Redesigning a minibinder against a phage tail fiber protein

The target is a phage tail fiber protein from Nocardiopsaceae, possibly just one domain of it.

Target sequence: MAFTNNLFHPMLSAAASTAVEASLHTAAPDGDGSDEVSGGEYERLPVSWESPAGGSIAATGELAFSTPAMTGDTEVTHVGLRDAEGNWLGPVPLAQAQPSPTPSVVTVEPLVLDMAAGVATARARVKKK

Starting minibinder: MEEDEKELDIKEIEEAFRQVKRALRKFKENYKEYGSKFEEIFYKALEEAFKKIIKEYRKARKR

Folding the sequences together gives this model.
């Protein structure tokens, strides 16, 4: 296991140096980042990462997205990762979908790429503005 | 004290490669609709790490 991290950690560091922007999505995105939240004060956020450890890497701190009022049954379901030019890299499902019936703040913490487990995970909470 | 160069165990390298392949397979299965960019990033970084391991293996071998 310890030697395997000599492979996992460079892979995670490469991902971290590339995946520097995050977006929110209301359905499982296609390969070009479909279904992104839009409107209101919503903006994509920059992402920074801790050093890899134990075969995984976590984003530093939390991502606090401003979400607009989203109507119907629409919920935030995924975080999207993007490079410095905004190009789509891939989705990370939220452990639990988050509604935003009024303008809100959706905070994401933790956001983790776990190579040892072969998953990317994220947890979000919502707070009404 | 003199530092002894650690010899890389071929079994450890083979096991590590198996674990990396398993992890990448799980990642791809969990995110089938991902764009290919993460996969490319991972494989390029893996190739570079492997080259470093091979250099260390060659240094550790004595004739």
């Amino acid at each position: 296991m310890a030697f395997t991290n000599n492979l996992f950690h460079p892979m995670l560091s490469a991902a971290a140096s590339t995946a520097v922007e995050a977006s929110l999505h209301t359905a499982a995105p296609d390969g070009d980042g479909s279904d992104e939240v839009s409107g209101g004060e919503y903006e994509r956020l920059p992402v920074s990462w801790e050093s890899p450890a134990g075969g995984s890497i976590a984003a530093t701190g939390e991502l606090a997205f401003s979400t607009p009022a989203m109507t119907g049954d629409t919920e935030v379901t995924h975080v999207g990762l993007r490079d410095a030019e905004g190009n789509w890299l891939g989705p990370v499902p939220l452990a639990q979908a988050q509604p935003s019936p009024t303008p809100s703040v959706v905070t994401v913490e933790p956001l983790v790429l776990d190579m040892a487990a072969g998953v990317a995970t994220a947890r979000a909470r919502v707070k009404k503005k | 004290m003199e530092e002894d160069e650690k010899e890389l165990d071929i079994k450890e390298i083979e096991e590590a490669f198996r674990q990396v392949k398993r992890a990448l397979r799980k990642f791809k299965e969990n995110y089938k609709e991902y764009g290919s960019k993460f996969e490319e990033i991972f494989y390029k970084a893996l190739e570079e790490a492997f080259k470093k391991i091979i250099k260390e293996y060659r240094k550790a071998r004595k004739r």

All structures here are computed, so read every effect on binding as a prediction, not a measurement.

Round 1 tries Glu33Ala/Leu46Gln, and predicted affinity decreases. Leu46, in the binder's third helix, lies against target Leu7 and Met11, whereas glutamine keeps only Met11. Loop position 33 makes glancing contacts before and after. Putting a polar amide against greasy side chains is the likelier cost, though the two mutations are not tested separately. The starting design remains the running best.

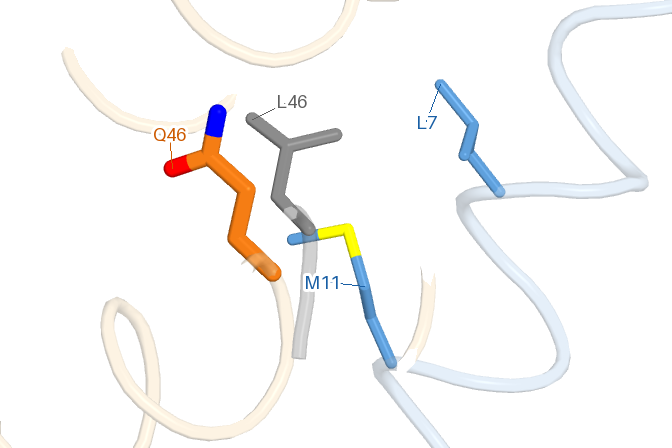
Leu46Gln beside target Leu7 and Met11, with the old side chain gray, the new one orange and target residues blue. In every panel, a dashed line is a polar contact in that particular model; the description keeps to bonds found in a majority of the models.

Round 2 brings Val20Ala/Ser36Thr, and the modelled interface improves. Val20, in the binder's second helix, touches target Leu7, Phe8 and Met11; alanine keeps Leu7 and Phe8. Neither serine nor threonine at loop position 36 has a lasting contact here. A smaller residue at 20 may let the helices settle closer, but the contacts alone don't explain the gain. Both mutations are carried forward.

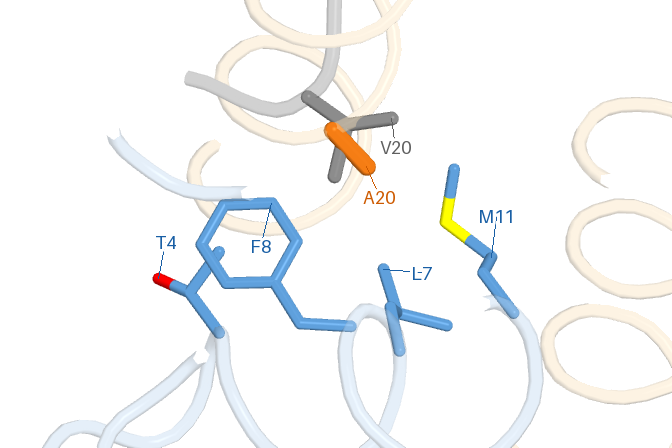
Val20Ala with target Thr4, Leu7, Phe8 and Met11.

With Ala16Ser/Phe27Met/Lys37Arg/Phe38Leu in round 3, predicted affinity increases. Ser16 adds a hydrogen bond to target Thr4. Flexible Met27 keeps the phenylalanine's contacts with target Gly118 and Val119, reaches Met115 and Ala120 as well, and has a backbone hydrogen bond to Gly118. Arg37 forms a salt bridge with target Asp83. Leu38 touches less of the target than phenylalanine did, but both it and Arg37 now make backbone hydrogen bonds to the strand at target Leu89. Any of these could contribute, and all four join the running best.

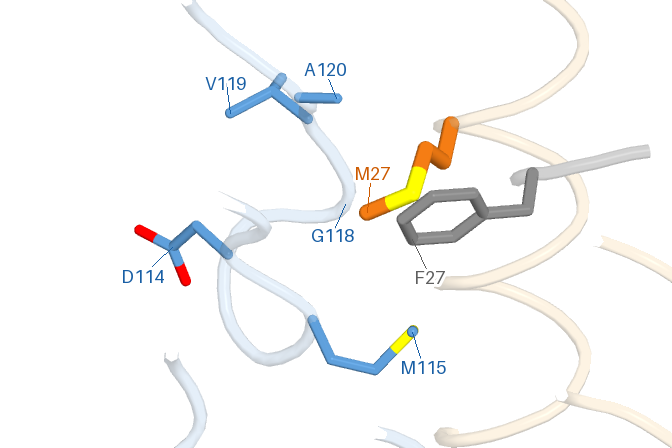
Phe27Met with target Asp114, Met115, Gly118, Val119 and Ala120.

Round 4 tests Arg37Ala/Leu46Lys, and the modelled interface deteriorates sharply. The variant cannot be placed reliably on the target, so only the old contacts offer clues. Alanine cannot make the salt bridge to target Asp83, and lysine brings a charge to where leucine met target Leu7 and Met11. Either could be costly, and neither is kept.

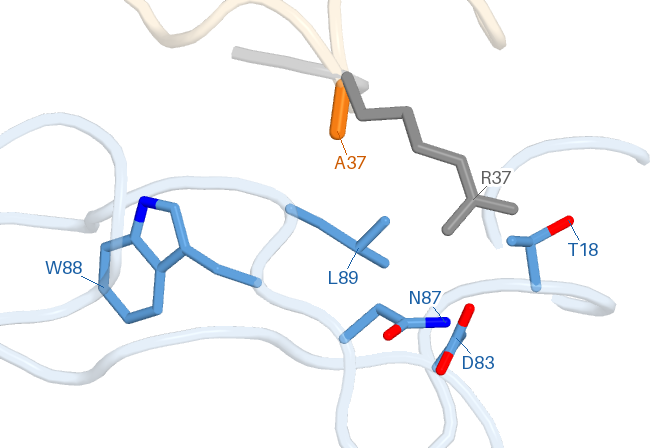
Arg37Ala with target Asp83, Asn87, Trp88 and Leu89.

Lys26Thr/Tyr34Asp, in round 5, leaves predicted affinity about the same. Thr26 still touches target Gly118 but lacks the lysine's hydrogen bond to the Ala117 backbone. In the binder's loop, Asp34 gives up the tyrosine's contacts with target Pro29 and Asp30. These interactions appear dispensable, and the running best stays as it is.

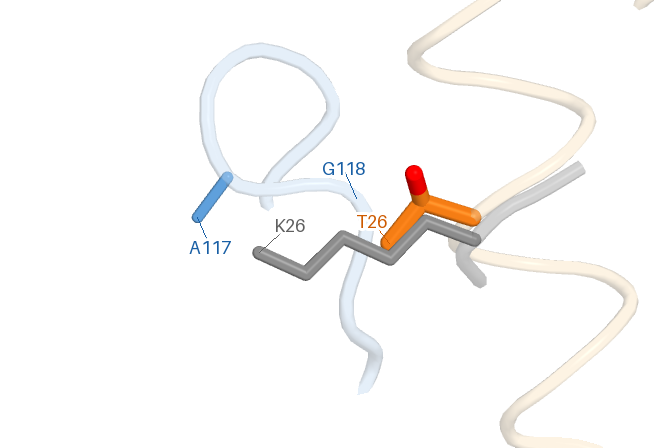
Lys26Thr with target Ala117 and Gly118.

Round 6 introduces Glu12Arg/Ala49Phe. Predicted affinity decreases steeply, and no dependable binding arrangement emerges. In the running best, Glu12 touches target Phe3, while Ala49 in the third helix sits against target Leu7 and Pro10. A phenyl ring may not fit where a methyl group did, although the charge reversal at 12 could also matter. The pair is dropped.

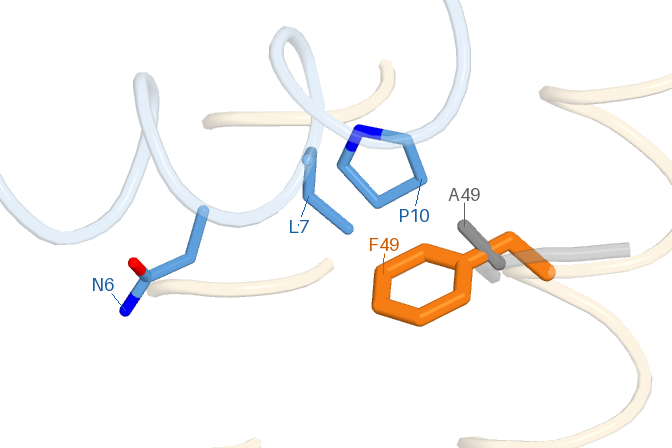
Ala49Phe with target Asn6, Leu7 and Pro10.

In round 7, Leu38His/Ala45Leu makes the modelled interface deteriorate badly, leaving the binder's position uncertain. Leu38 had rested against target Ala15 and Leu89, a nonpolar site that probably suits histidine less well. Ala45 faces target Met11, where leucine might crowd the neighboring helix. The blame can't be divided, and both are discarded.

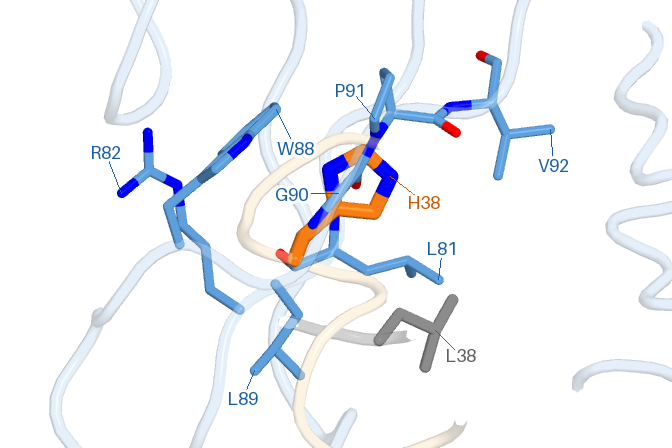
Leu38His, laid onto the earlier design's pose, with target Leu81, Trp88, Leu89 and Val92.

Round 8 combines Lys26Ser/Tyr34Ala/Ile41Phe/Ile53Leu, and predicted affinity decreases greatly, with no trustworthy complex to inspect. Positions 26 and 34 tolerated other changes in round 5, so suspicion falls on the third helix. There Ile41 meets target Ala14 and Thr18, and Ile53 meets target Phe3, Asn6 and Leu7. Added bulk or altered branching could spoil those fits. The running best is unchanged.

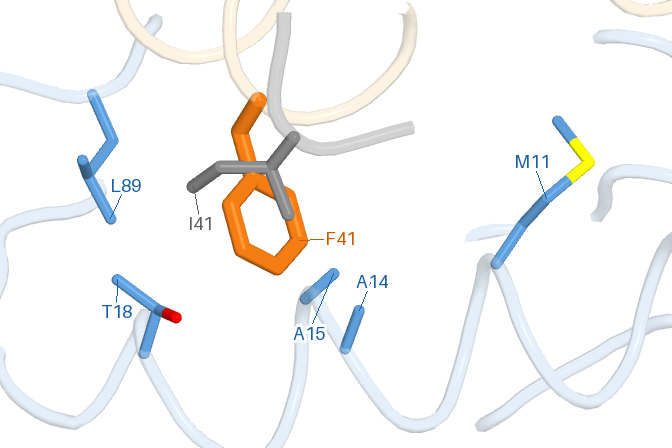
Ile41Phe, laid onto the earlier design's pose, with target Met11, Ala14, Ala15 and Thr18.

For Ala23His/Ala45Gly in round 9, the modelled interface deteriorates severely and the placement is again unreliable. Ala23 had touched target Phe8 and Met115, hydrophobic partners that may disfavor a polar ring. Glycine at 45 removes the methyl group facing target Met11 and tends to destabilize helices. Both alanines stay.

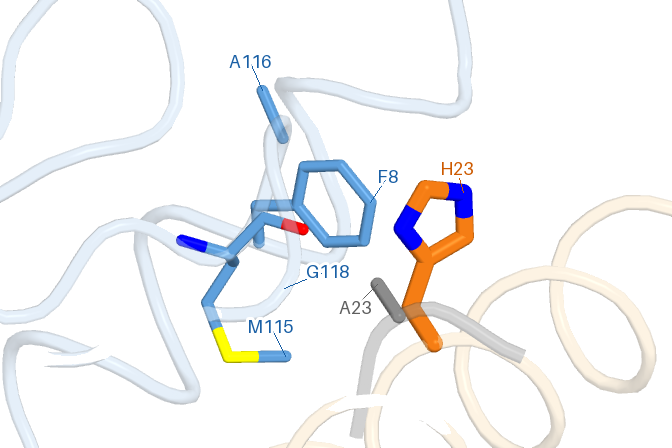
Ala23His with target Phe8, Met115, Ala116 and Gly118.

Round 10 tests Ala49Leu alone, and predicted affinity decreases sharply. No convincing complex forms, and this time a single mutation is responsible. Leucine is hydrophobic and comfortable in a helix, so the likely trouble is size: the space against target Leu7 and Pro10 seems to admit little more than a methyl group. Ala49 is retained.

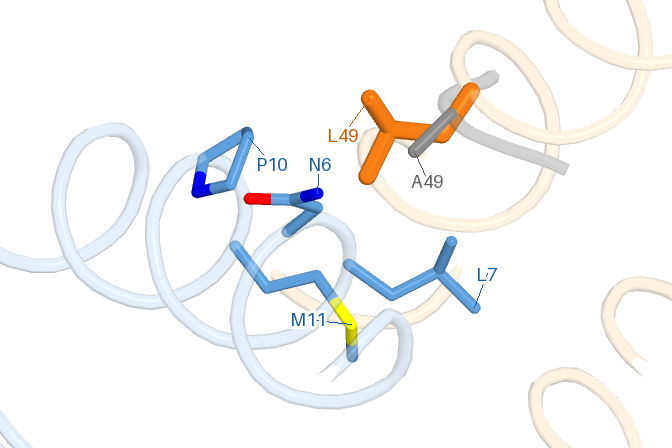
Ala49Leu with target Asn6, Leu7, Pro10 and Met11.

Round 11 makes Ala23Gly/Tyr34Met/Phe42Val/Ala49Val, and the modelled interface deteriorates so far that the binder has no dependable position. Valine adds bulk at 49, which may be explanation enough. The set also removes the side chain facing target Phe8 from position 23, changes loop residue 34, and shrinks Phe42, which had spanned target Met11, Leu12, Ala15 and Met115. None is carried forward.

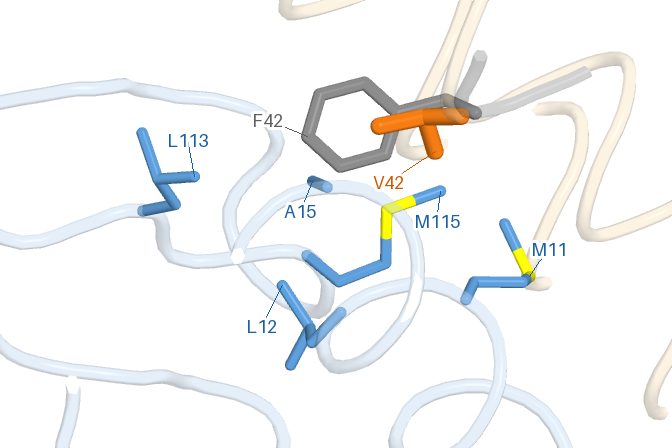
Phe42Val with target Met11, Leu12, Ala15 and Met115.

Ile13Val/Ser16Lys/Phe17Trp/Phe42Tyr follows in round 12, with a large decrease in predicted affinity. Val13 loses the isoleucine's contact with target Phe3. Lys16 reaches target Leu7 but lacks the serine's hydrogen bond to Thr4, while position 17 only brushes Leu7 either way. Tyr42 loses target Leu12 and brings a hydroxyl into a hydrophobic site, and binder Ala49 slips off target Leu7. Several losses may be adding up, and the set is rejected.

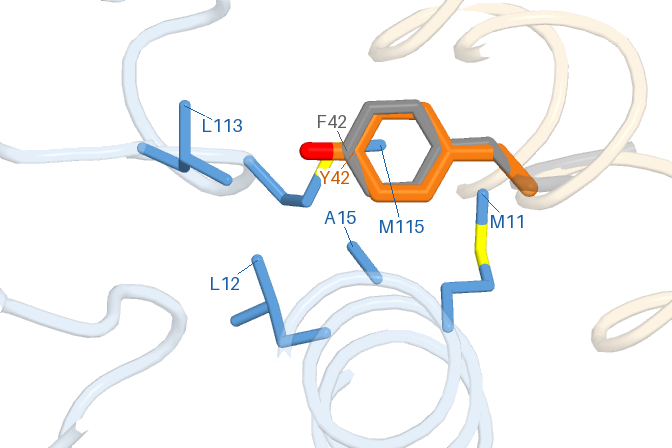
Phe42Tyr with target Met11, Leu12, Ala15 and Met115.

Round 13 tries Tyr31Leu/Phe42Leu, and the modelled interface improves. Leu31, in the second helix, only grazes target Pro91, Val92, Pro93 and Ala120, without the tyrosine's hydrogen bond to the Ala120 backbone. Leu42 keeps target Met11 and Met115 but lets go of Leu12 and Ala15, and binder Leu38 loses Ala15 too. These thinner contacts don't explain the gain; perhaps leucines sit more easily here than rigid rings. Both enter the running best.

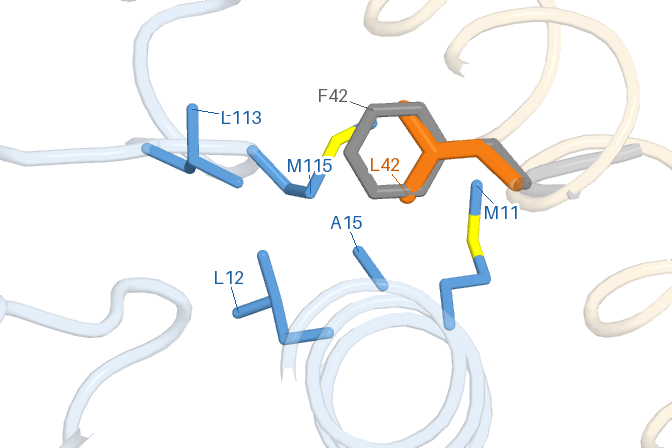
Phe42Leu with target Met11, Leu12, Ala15 and Met115.

With Phe17Ile/Ala20Tyr/Leu24Ile/Glu33Leu in round 14, predicted affinity decreases heavily, and the complex cannot be modelled with confidence. Tyr20 is a natural suspect, since it puts a large ring against target Leu7 and Phe8, where shrinking to alanine accompanied an earlier gain. Ile24 also changes the shape facing target Met115. Phe17 had only skimmed target Leu7, and Glu33 lay by target Pro91. The whole set is dropped.

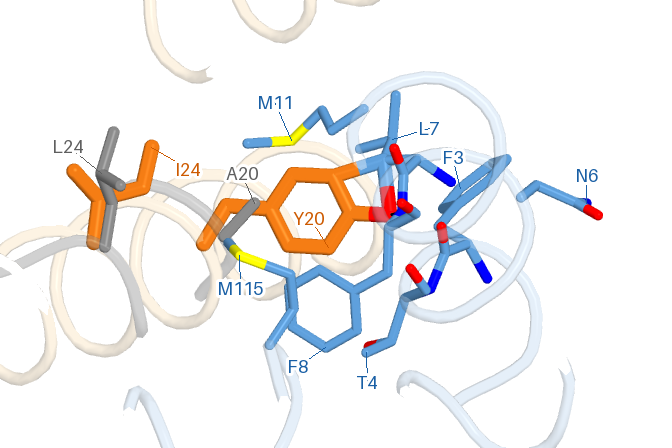
Ala20Tyr and Leu24Ile with target Leu7, Phe8, Met11 and Met115.

Round 15 introduces Lys26Val/Ala49Asn, and the modelled interface deteriorates markedly. Position 26 still touches target Gly118 and position 49 still touches target Pro10, so the contacts reveal little. Asparagine is larger and more polar than alanine, however, and every replacement at 49 so far has come with a large loss, making it the likelier cause. The running best holds.

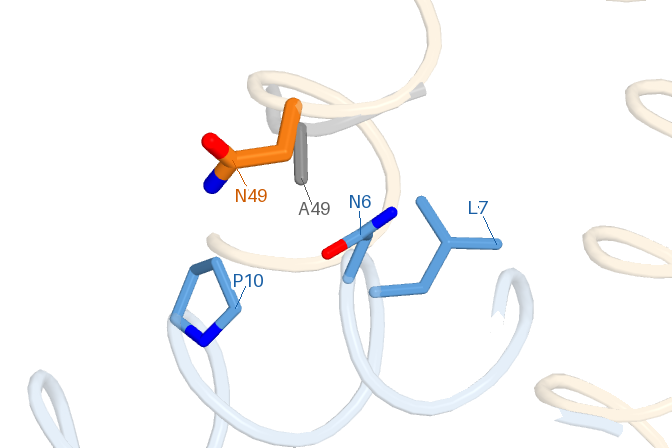
Ala49Asn with target Asn6, Leu7 and Pro10.

After Gln19Lys/Ala23Leu in round 16, predicted affinity is essentially unchanged. Lys19 gives up the glutamine's hydrogen bond to target Thr4. Leu23 keeps target Phe8 and trades Met115 for Ala116 and Gly118. The effects could be small or could cancel, but position 23 evidently has room for a larger nonpolar side chain. Neither mutation is adopted.

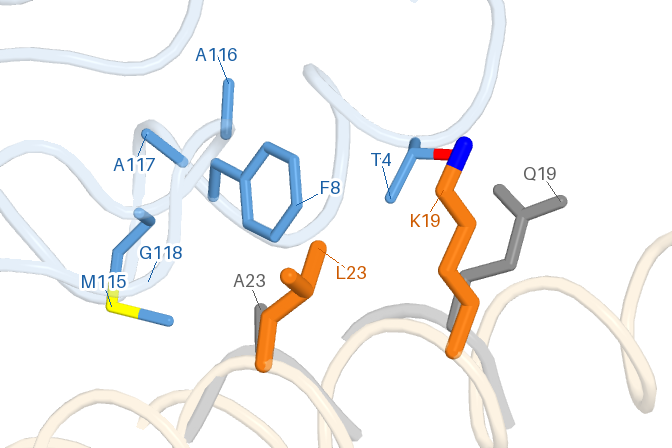
Gln19Lys and Ala23Leu with target Thr4, Phe8, Ala116 and Gly118.

Round 17 tests Leu24Phe/Ile53Val, and predicted affinity decreases by a wide margin. Leu24 had nestled against target Met115, but phenylalanine makes only fleeting contact with it and Met11. Val53, one carbon smaller than isoleucine, keeps target Phe3 and loses Leu7. Both sites seem sensitive to shape, though either might dominate. Leu24 and Ile53 remain.

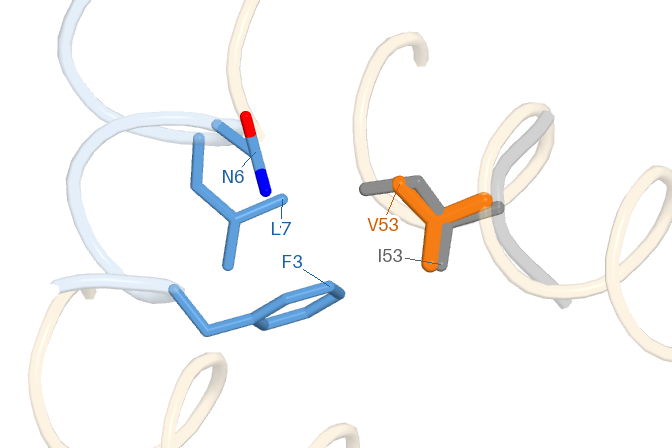
Ile53Val with target Phe3, Asn6 and Leu7.

Under Ser16Asn/Leu38Lys in round 18, the modelled interface deteriorates drastically, with no reliable placement. Asparagine enlarges a small residue that sits against target Phe3 and Thr4. Lysine brings a charge to where Leu38 touches target Leu89 and hydrogen bonds to its backbone. Burying that charge would plausibly be expensive, in line with the histidine variant in round 7. Both are discarded.

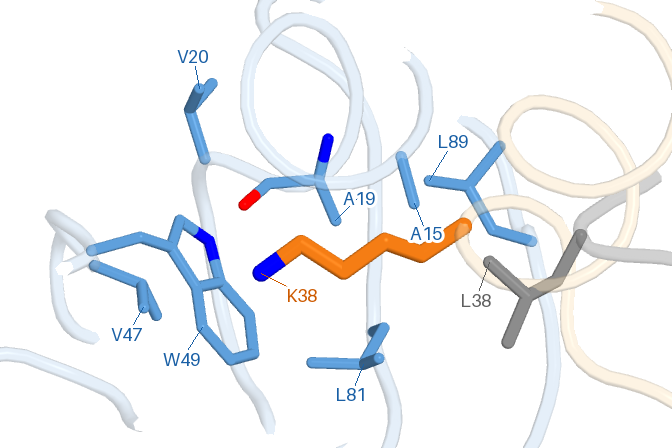
Leu38Lys, laid onto the earlier design's pose, with target Ala15, Ala19, Leu81 and Leu89.

Round 19 tries Glu33Leu by itself, and predicted affinity increases. This loop position touches target Pro91 before and after, but leucine probably suits the nonpolar proline ring better than a charged glutamate does. Elsewhere, binder Leu24 gains contact with target Met11, and binder Met27 with target Asp114. The mutation is kept. It was also part of round 14, which shows how a useful change can be hidden by its companions.

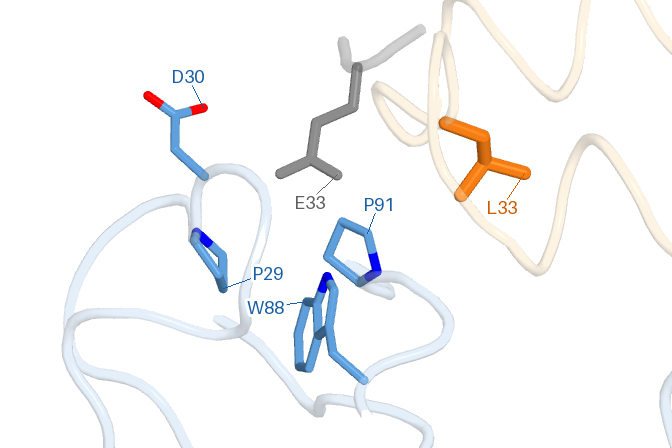
Glu33Leu with target Pro29, Asp30, Trp88 and Pro91.

The overall best is the round 19 design, carrying Ala16Ser/Val20Ala/Phe27Met/Tyr31Leu/Glu33Leu/Ser36Thr/Lys37Arg/Phe38Leu/Phe42Leu. Its predicted affinity is far higher than the starting design's, and its interface is modelled with confidence.

Final sequence: MEEDEKELDIKEIEESFRQAKRALRKMKENLKLYGTRLEEILYKALEEAFKKIIKEYRKARKR

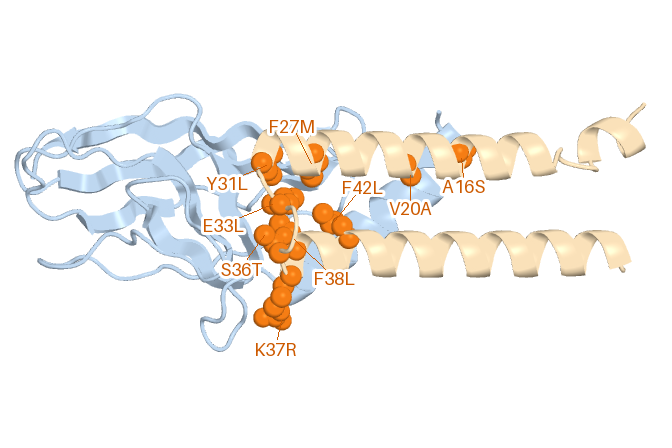
The whole final complex, with the target pale blue, the binder pale orange and side chains that differ from the start as orange spheres.

So what does this target want? The predictions favor a close, mostly aliphatic fit along the target helix running from Phe3 to Thr18. On the binder, that means alanine at 20, 45 and especially 49, leucine at 24, 42 and 46, and isoleucine at 13, 41 and 53. Against the target's strands, they favor flexible Met27 near Met115 and Val119, Leu31 by Pro93, Leu33 on Pro91 and Leu38 on Leu89.

The favored polar contacts are binder Ser16 to target Thr4, binder Arg37 to target Asp83, and backbone hydrogen bonds from binder 27 to target Gly118 and from binder 37 and 38 to target Leu89. Binder positions 19, 23, 26 and 34 accept at least some substitutions with little predicted effect.

The predictions argue against anything larger than alanine at 49, large rings at 20, 24 or 41, polar or charged side chains at 38 and 46, and shortening the isoleucines at 13 and 53. Only Ala49Leu and Glu33Leu were tested alone, so the other preferences are inferences from mutations made in combination.